The surface we are looking at belongs to a DUF11 domain-containing protein. It is mostly loops, with a little strand, and it presents tyrosine rings, small side chains, exposed backbone and a glutamate to a nanobody.

The target sequence: MAATLEFRLTGGATNSDPNASLGGVMSSTEVSDTPMNNLFDNVSPAEAEAGDVEYRAIDIYNSGDAYATEVAVYMSIETSSPDTQIDLGYDSVGAHASDWNGPSITDEGDTPTDSGGGNISFGHYTSSNKLTLPGITPGEAVRVWLKRIVSAGAGNTSSDQGTLTVEYA

The starting nanobody: QVQLQESGGGLVQAGGSLRLSCKASGIGLIFAQMTWYRQAPGKERELVALIYLDGRTYTVDSVKGRFTISRDNVQNTVYLEMNNLKPEDTAVYYCNAFLVTTPEWYWGQGTQVTVSS

Computed backbone of the complex, before any changes:
Amino acid sequence: MAATLEFRLTGGATNSDPNASLGGVMSSTEVSDTPMNNLFDNVSPAEAEAGDVEYRAIDIYNSGDAYATEVAVYMSIETSSPDTQIDLGYDSVGAHASDWNGPSITDEGDTPTDSGGGNISFGHYTSSNKLTLPGITPGEAVRVWLKRIVSAGAGNTSSDQGTLTVEYA
Amino acid sequence: QVQLQESGGGLVQAGGSLRLSCKASGIGLIFAQMTWYRQAPGKERELVALIYLDGRTYTVDSVKGRFTISRDNVQNTVYLEMNNLKPEDTAVYYCNAFLVTTPEWYWGQGTQVTVSS
């Protein structure tokens, strides 16, 4: 028996478009593990000049047959540009069923709401300061929101790549 | 300050029943995923049962049908009803909380359950 945590898109059970991974129901589509460039578009020259904030939602899904404990998620490799940062937050519902229809956003720049009320609380998490998550039983998931922040006046950056890592026992 | 206090353990004969309680202070249970773990001597701590914020429960196969987790949000207490106890259920039972607002994990001190054959 072993827990196995994998990243899943959101945006509906059959969604395969990372640009539509904006909450709602967990998809059957697994996100490629590293780097996390599949979730966000490249930063355009206009976005780099003006600044930008974009959001994505993924699920950390237990596809294994054992309970995952001591779960934590963080940026293990930062974005390549110093002007780009990815912050993380999670939905306070905790672990949820695979068919849970959670809050969603229509536009990637809309601030996501938390199912418990208010907005998702974001922070910057690293290998030395990880986001602690609830335990995840087989067939359930935790909803993680990613917030990509591009500082105004940023240089032209071809990628907002970073690596997201989930640790568990 | 968050504290979890387990009670209700003790010595019981095989086939008997016990009810464990976990009294929480410093948190409201509506903000916590609550879990019972157990650890037998020389073994790793293992999941027994959990209750989600929305009241859904999960119980491991080895105790399914015999153990039931529940909670009382007014008393701020989580229970583990243990029926048809077997010697292999002998362990220290721990209450555990994940508080979704912090977020942090909290542990109780444990309560001993001993099932004699």

Numbering runs sequentially along each chain, without an antibody scheme. All structures and outcomes here were model predictions, and experiments might show something different.

At the start, the nanobody's CDR3 lay against the target's Y90, S92 and the stretch from T132 to G135. CDR2 covered target A95, T137 and E140, Q33 in CDR1 hydrogen-bonded to the target's G135 backbone, and framework residues Y37 and L47 met target Y67. Each trial changed the nanobody and was compared with the reference, the best design so far, which stayed in place unless beaten.

## Trial 1: F98H+W105Y

We began in CDR3, where F98 rested on target Y90, T132, L133 and P134, and W105 on target P134 and G135. When F98H+W105Y was introduced, the predicted complex was weaker. No reliable pose emerged. Smaller, more polar rings may have covered this patch less well, though either change could have been responsible.

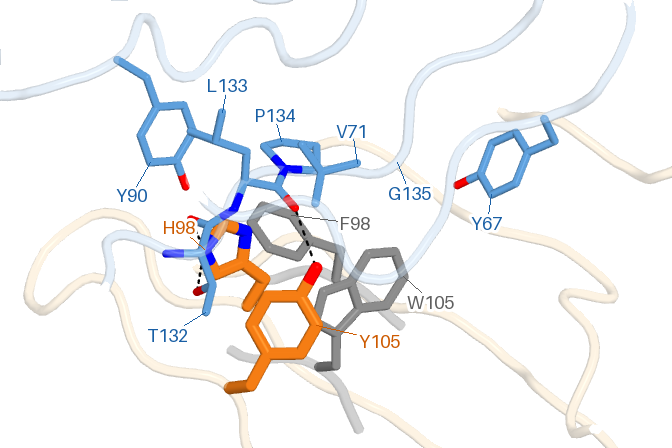
F98H+W105Y near target Y90, T132, P134 and G135, with old side chains gray, new ones orange and target residues blue. These views use one predicted model apiece and draw its polar contacts as dashes; only those that persist from model to model count as bonds in the text.

## Trial 2: I30R+Y52R

I30, in CDR1, had no lasting target contact. Y52, in CDR2, lay against target A95 and E140 and hydrogen-bonded to T137 and E140. According to the prediction, I30R+Y52R bound far better, and it became the reference.

R52 formed a salt bridge with target E140 and a hydrogen bond to the G135 backbone. The binder's Q33 lost its bond to that backbone, while its Y37 gained one to target Y67. Charge pairing was a plausible benefit, but R30 arrived too and, despite making no steady contact, could have contributed.

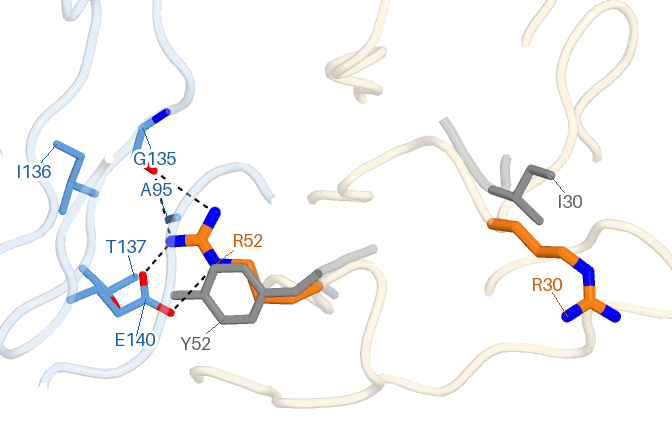
I30R+Y52R, with target A95, G135, T137 and E140.

## Trial 3: F98D+T101D

F98 sat on target T132, L133 and P134, while T101 only grazed target Y90. Against the target, F98D+T101D made for a far worse predicted binder, without a dependable pose. A carboxylate at 98 probably suited that largely nonpolar patch poorly, although the second aspartate clouded the picture.

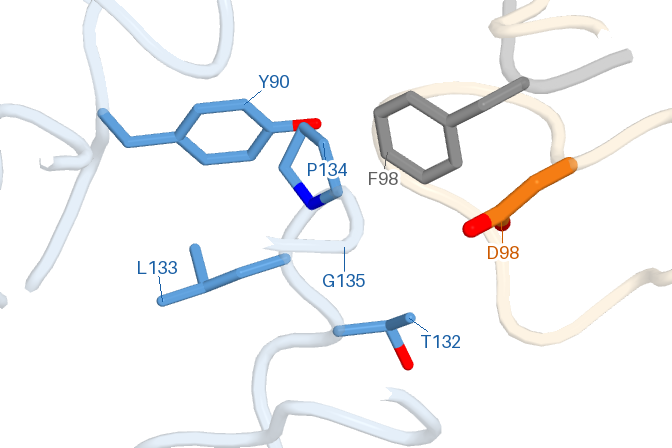
F98D beside target Y90, T132, L133 and P134.

## Trial 4: R52Y+P103V

R52 held target E140 and the G135 backbone, and P103, in CDR3, leaned on target Y90 and T132. For R52Y+P103V, expected binding was far weaker than the reference's. The model could not place it confidently. Tyrosine had occupied 52 in the starting complex, so losing proline's constraint on the loop was one possible cause.

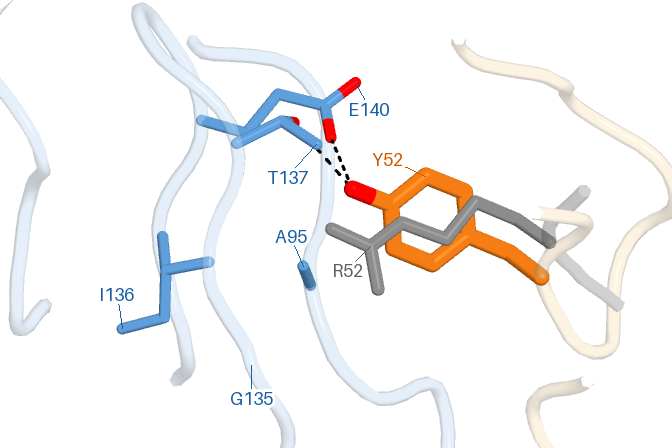
R52Y beside target A95, G135, T137 and E140.

## Trial 5: R52K+V100S

Again R52 was changed, now with V100, which touched target S92 and hydrogen-bonded through its backbone to target Y90. With R52K+V100S introduced, the modelled complex was much weaker and its pose uncertain. Lysine kept the charge but lacked arginine's spread of hydrogen-bond donors, and serine offered less nonpolar surface. Either might have mattered.

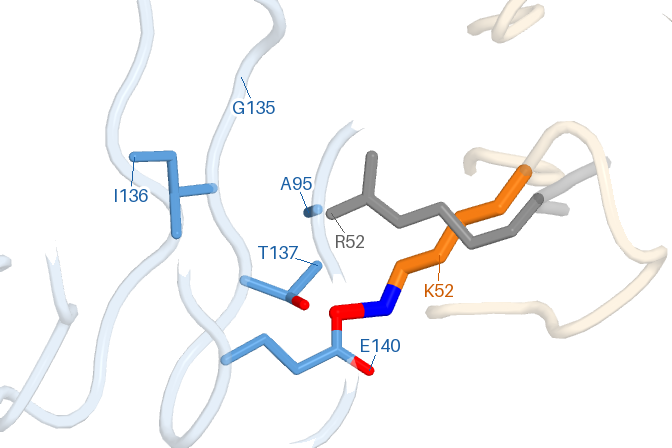
R52K near target G135, T137 and E140.

## Trial 6: T101K+P103H

T101 brushed target Y90, and P103 lay against target Y90 and T132. The prediction had T101K+P103H binding far worse than the reference, with no trustworthy pose. This second setback involving P103 suggested that proline helped shape CDR3, though neither trial changed it alone.

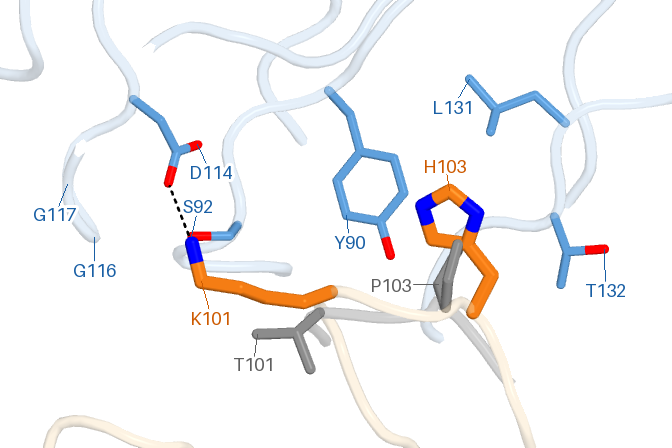
T101K+P103H near target Y90, S92, L131 and T132.

## Trial 7: R52Y+R56F

Both CDR2 arginines formed salt bridges with target E140. R52 also bonded to the target's G135 backbone, while R56 bonded to its A95 backbone and touched H96. R52Y+R56F made for a far poorer binder in the prediction, and no clear pose appeared. Removing both positive partners of the glutamate was a likely cost.

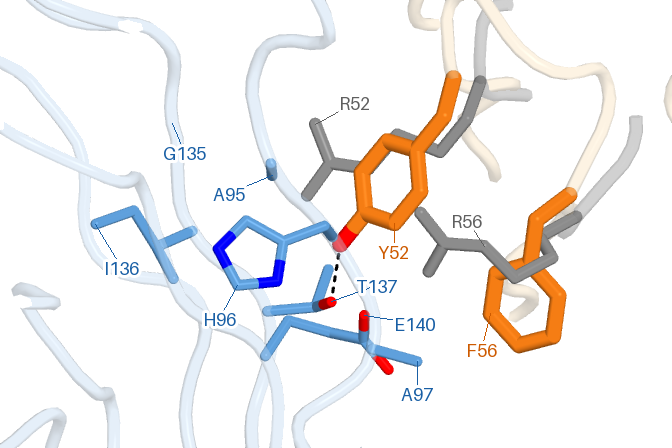
R52Y+R56F with target A95, H96, G135 and E140.

## Trial 8: L29S+R52Y+T101K

L29, in CDR1, had no regular target contact, R52 engaged target G135 and E140, and T101 skimmed target Y90. For L29S+R52Y+T101K, we expected stronger binding than the reference's, and all three changes were carried forward.

Y52 packed against target G94, A95 and T137, hydrogen-bonding to T137 and the G135 backbone. The binder's Q33 bonded to target Y67 and G135, and F98 regained target Y90, although Y37, R56 and P103 each gave up a contact. Neither S29 nor K101 held the target steadily. We could not apportion credit, but R52Y and T101K were evidently tolerable here, which turned suspicion toward their earlier companions, P103V, P103H and R56F.

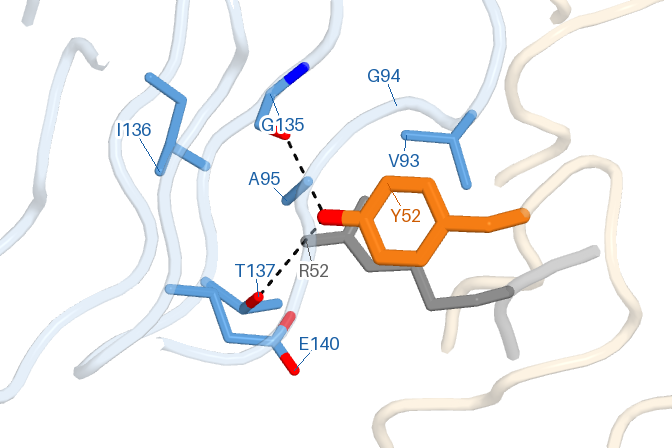
R52Y among target G94, A95, G135 and T137.

## Trial 9: R30N+L50R+Y58H

In this reference, R30 hydrogen-bonded to the target's G116 backbone. In CDR2, L50 rested on target Y67 and T137, and Y58 on target T137 and P138. When R30N+L50R+Y58H was introduced, the computed complex was far weaker, with no convincing pose. Asparagine may have been too short to reach G116, or the more polar CDR2 residues may have spoiled the packing around T137.

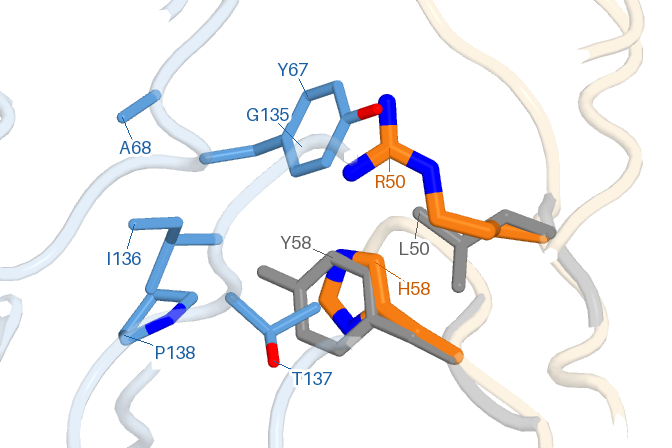
L50R+Y58H laid onto the earlier design's pose, near target Y67, T137 and P138.

## Trial 10: Q33W+Y52S+Y58D

Q33 hydrogen-bonded to target Y67 and G135, Y52 covered target G94, A95 and T137, and Y58 touched target T137 and P138. According to the prediction, Q33W+Y52S+Y58D bound much worse than the reference and lacked a settled pose. Losing both rings, adding an acid and replacing an amide with a bulky indole were all plausible causes.

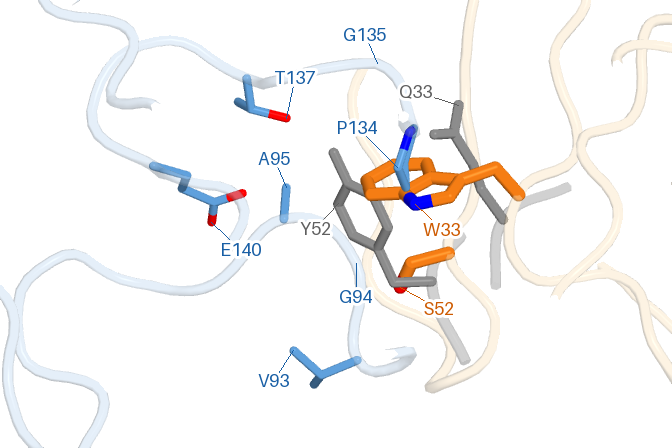
Q33W+Y52S near target G94, A95, G135 and T137.

## Trial 11: A32Q+F98W+P103Y

A32, in CDR1, lightly touched target Y90, S92 and P134. F98 filled its patch between target Y90 and P134, and P103 now lay on target L131. A32Q+F98W+P103Y made for a far worse predicted binder, which could not be positioned reliably. Every side chain had grown, so crowding was a reasonable guess.

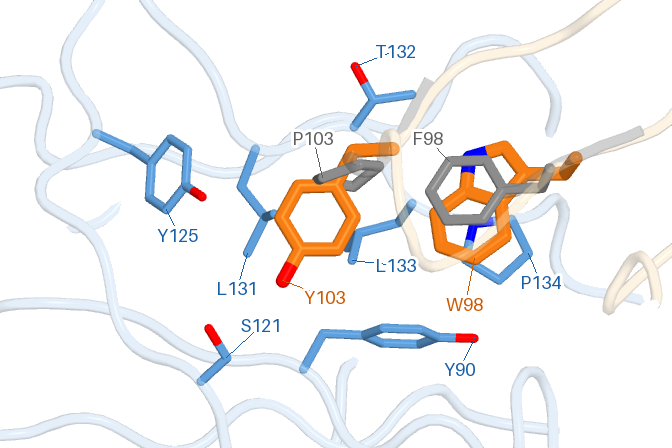
F98W+P103Y with target Y90, L131, T132 and P134.

## Trial 12: L50I

L50 lay against target Y67 and T137, and isoleucine simply moved its branch closer to the backbone. For L50I, expected binding was far weaker than the reference's.

I50 kept target Y67 but lost T137. The binder's Y52 also lost its packing on T137 and its bond to the G135 backbone, although P103 regained target Y90. With only one change, we could infer that leucine's shape mattered, probably by supporting the neighbouring tyrosine as well.

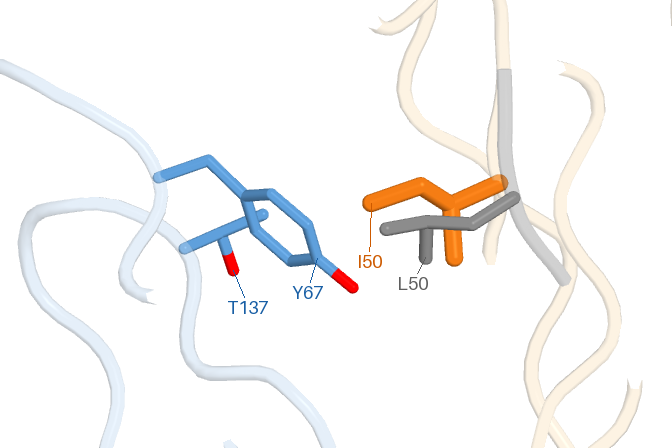
L50I beside target Y67 and T137.

## Trial 13: R30H+A32Q

R30 reached the target's G116 backbone, and A32 just brushed target Y90, S92 and P134. With R30H+A32Q introduced, the predicted complex was weaker.

H30 made no lasting contact, while Q32 packed on target V93 and bonded to its backbone. The binder's Y52 traded its G135 bond and T137 packing for a bond to target E140, and P103 shifted from target L131 to Y90. The new contacts apparently did not repay the lost ones.

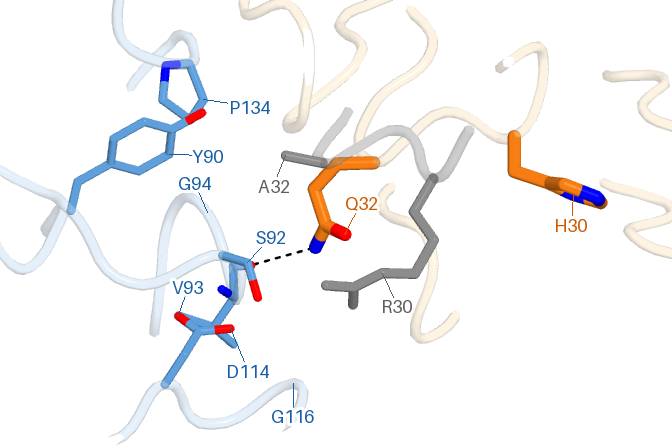
R30H+A32Q with target S92, V93, G116 and P134.

## Trial 14: D54N

D54, in CDR2, made only glancing contact with target V93. According to the prediction, D54N bound better, and it became the reference.

N54 packed against V93, as did its binder neighbour L53, although Y52 lost its hydrogen bond to target T137. A neutral amide sheds water more easily than a carboxylate, which probably let the loop settle against the valine.

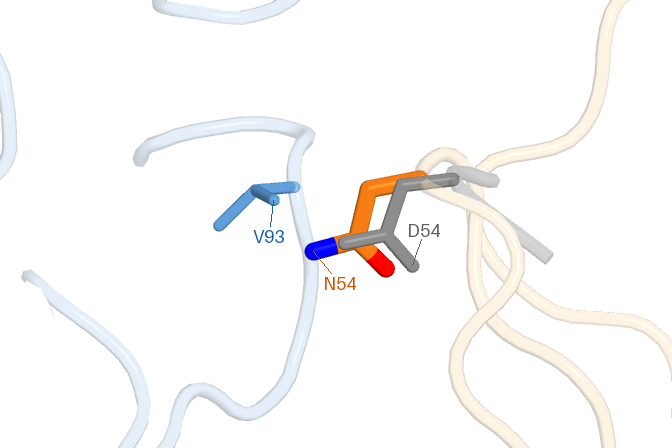
D54N beside target V93.

## Trial 15: Y52H+L53Y+P103W

Y52 lay on target G94, A95 and T137 and bonded to the G135 backbone. L53 touched target S92 and V93, and P103 touched target L131. Y52H+L53Y+P103W made for a far worse binder in the model.

H52 turned to target E140, and Y53 kept only V93. W103 spread over target Y90, S92, G94 and P134 and bonded to the T132 backbone. Meanwhile, the binder's R30, N54 and F98 lost target G116, V93 and Y90, respectively. The tryptophan may have won its contacts by displacing its neighbours.

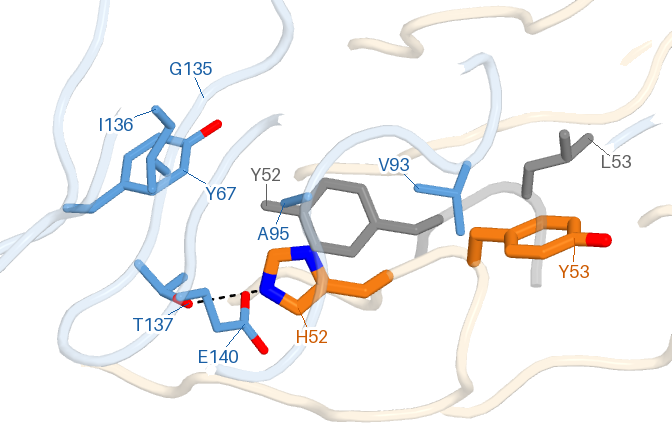
Y52H+L53Y near target V93, A95, T137 and E140.

## Trial 16: G28E+L99G

G28, in CDR1, had no steady target contact, and L99, in CDR3, only skimmed target Y90. For G28E+L99G, we expected stronger binding than the reference's, and both changes were kept.

E28 remained uninvolved, G99 still grazed Y90, and the binder's V100 lost its backbone bond to that tyrosine. The contacts did not explain the gain; altered loop conformation was one possibility.

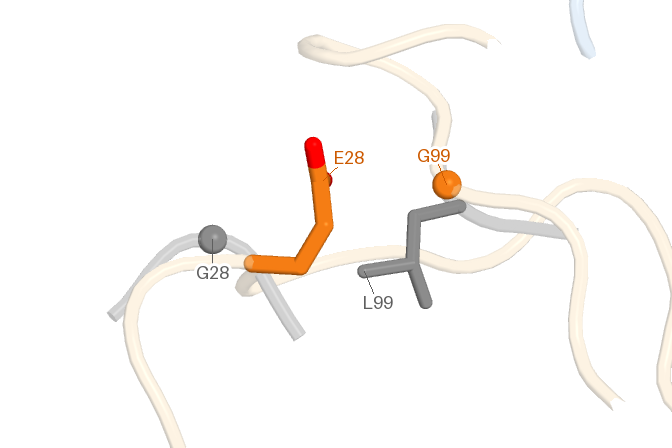
G28E+L99G, with no target residue close enough to be drawn.

## Trial 17: A32L+Y52L

A32 now rested on target S92, while Y52 still covered target G94, A95 and T137 and bonded to G135. When A32L+Y52L was introduced, the modelled complex was far weaker.

L32 touched target S92, G94 and P134, but L52 scarcely reached V93 and A95. The binder's R30 and Q33 lost their bonds to the target backbone, and L50 lost target T137. Leucine at 52 could not hydrogen-bond through its side chain, and extra bulk at 32 may have shifted CDR1.

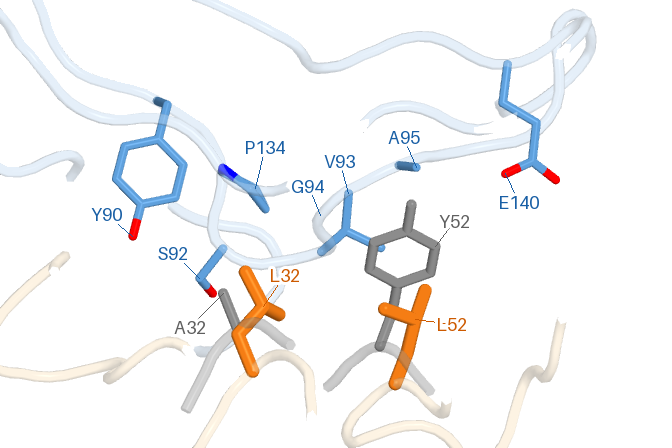
A32L+Y52L with target S92, G94, A95 and P134.

## Trial 18: F98Y

F98 packed against target Y90, T132, L133 and P134, and tyrosine added just a hydroxyl. According to the prediction, F98Y bound worse than the reference.

Y98 kept that packing and hydrogen-bonded to target T132 and its backbone, while the binder's P103 backbone also bonded to T132. The contacts alone did not explain the loss. Perhaps burying the hydroxyl cost more than its bonds returned.

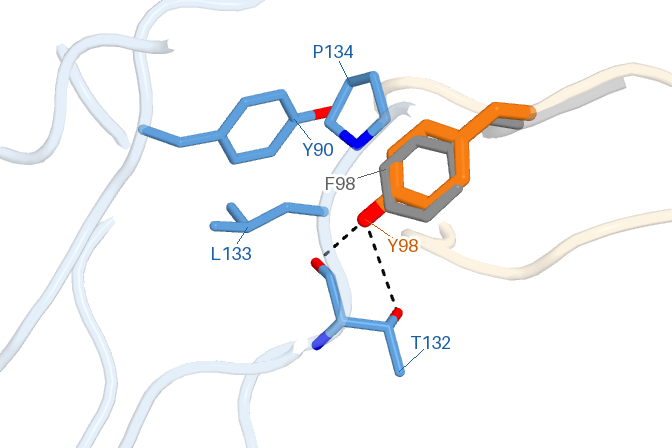
F98Y with target Y90, T132, L133 and P134.

## The design and its target

The best design came from trial 16 and differed from the start by G28E+L29S+I30R+D54N+L99G+T101K, with position 52 back at tyrosine. It was predicted to bind far better than the start, with a confidently modelled interface.

Its sequence: QVQLQESGGGLVQAGGSLRLSCKASGIESRFAQMTWYRQAPGKERELVALIYLNGRTYTVDSVKGRFTISRDNVQNTVYLEMNNLKPEDTAVYYCNAFGVKTPEWYWGQGTQVTVSS

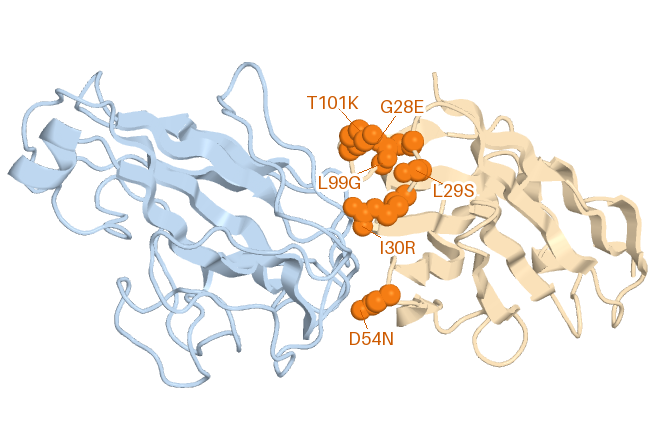
The final complex, with the target pale blue, the binder pale orange and side chains that differ from the start as orange spheres.

So what did this target want? The clearest evidence came from single changes. The predictions favored leucine at binder position 50, against target Y67 and T137; neutral asparagine at 54, beside target V93; and phenylalanine at 98, against target Y90 and T132 to P134.

Less directly, they favored hydrogen-bond donors for the target's exposed backbone: R30 for G116, and Q33 and Y52 for G135. Arginine also served at 52, though the best design used a ring over target G94, A95 and T137, leaving binder R56 to pair with E140. A small residue at 32, proline at 103, and the packing of L47, L53, Y58, V100 and W105 completed the interface.

The predictions argued against isoleucine at 50, aspartate at 54 and polar groups at 98 and, more tentatively, against enlarging 32 or replacing P103. Extra contacts were no guarantee of stronger predicted binding, especially when they came at the expense of those around target G135 and T137.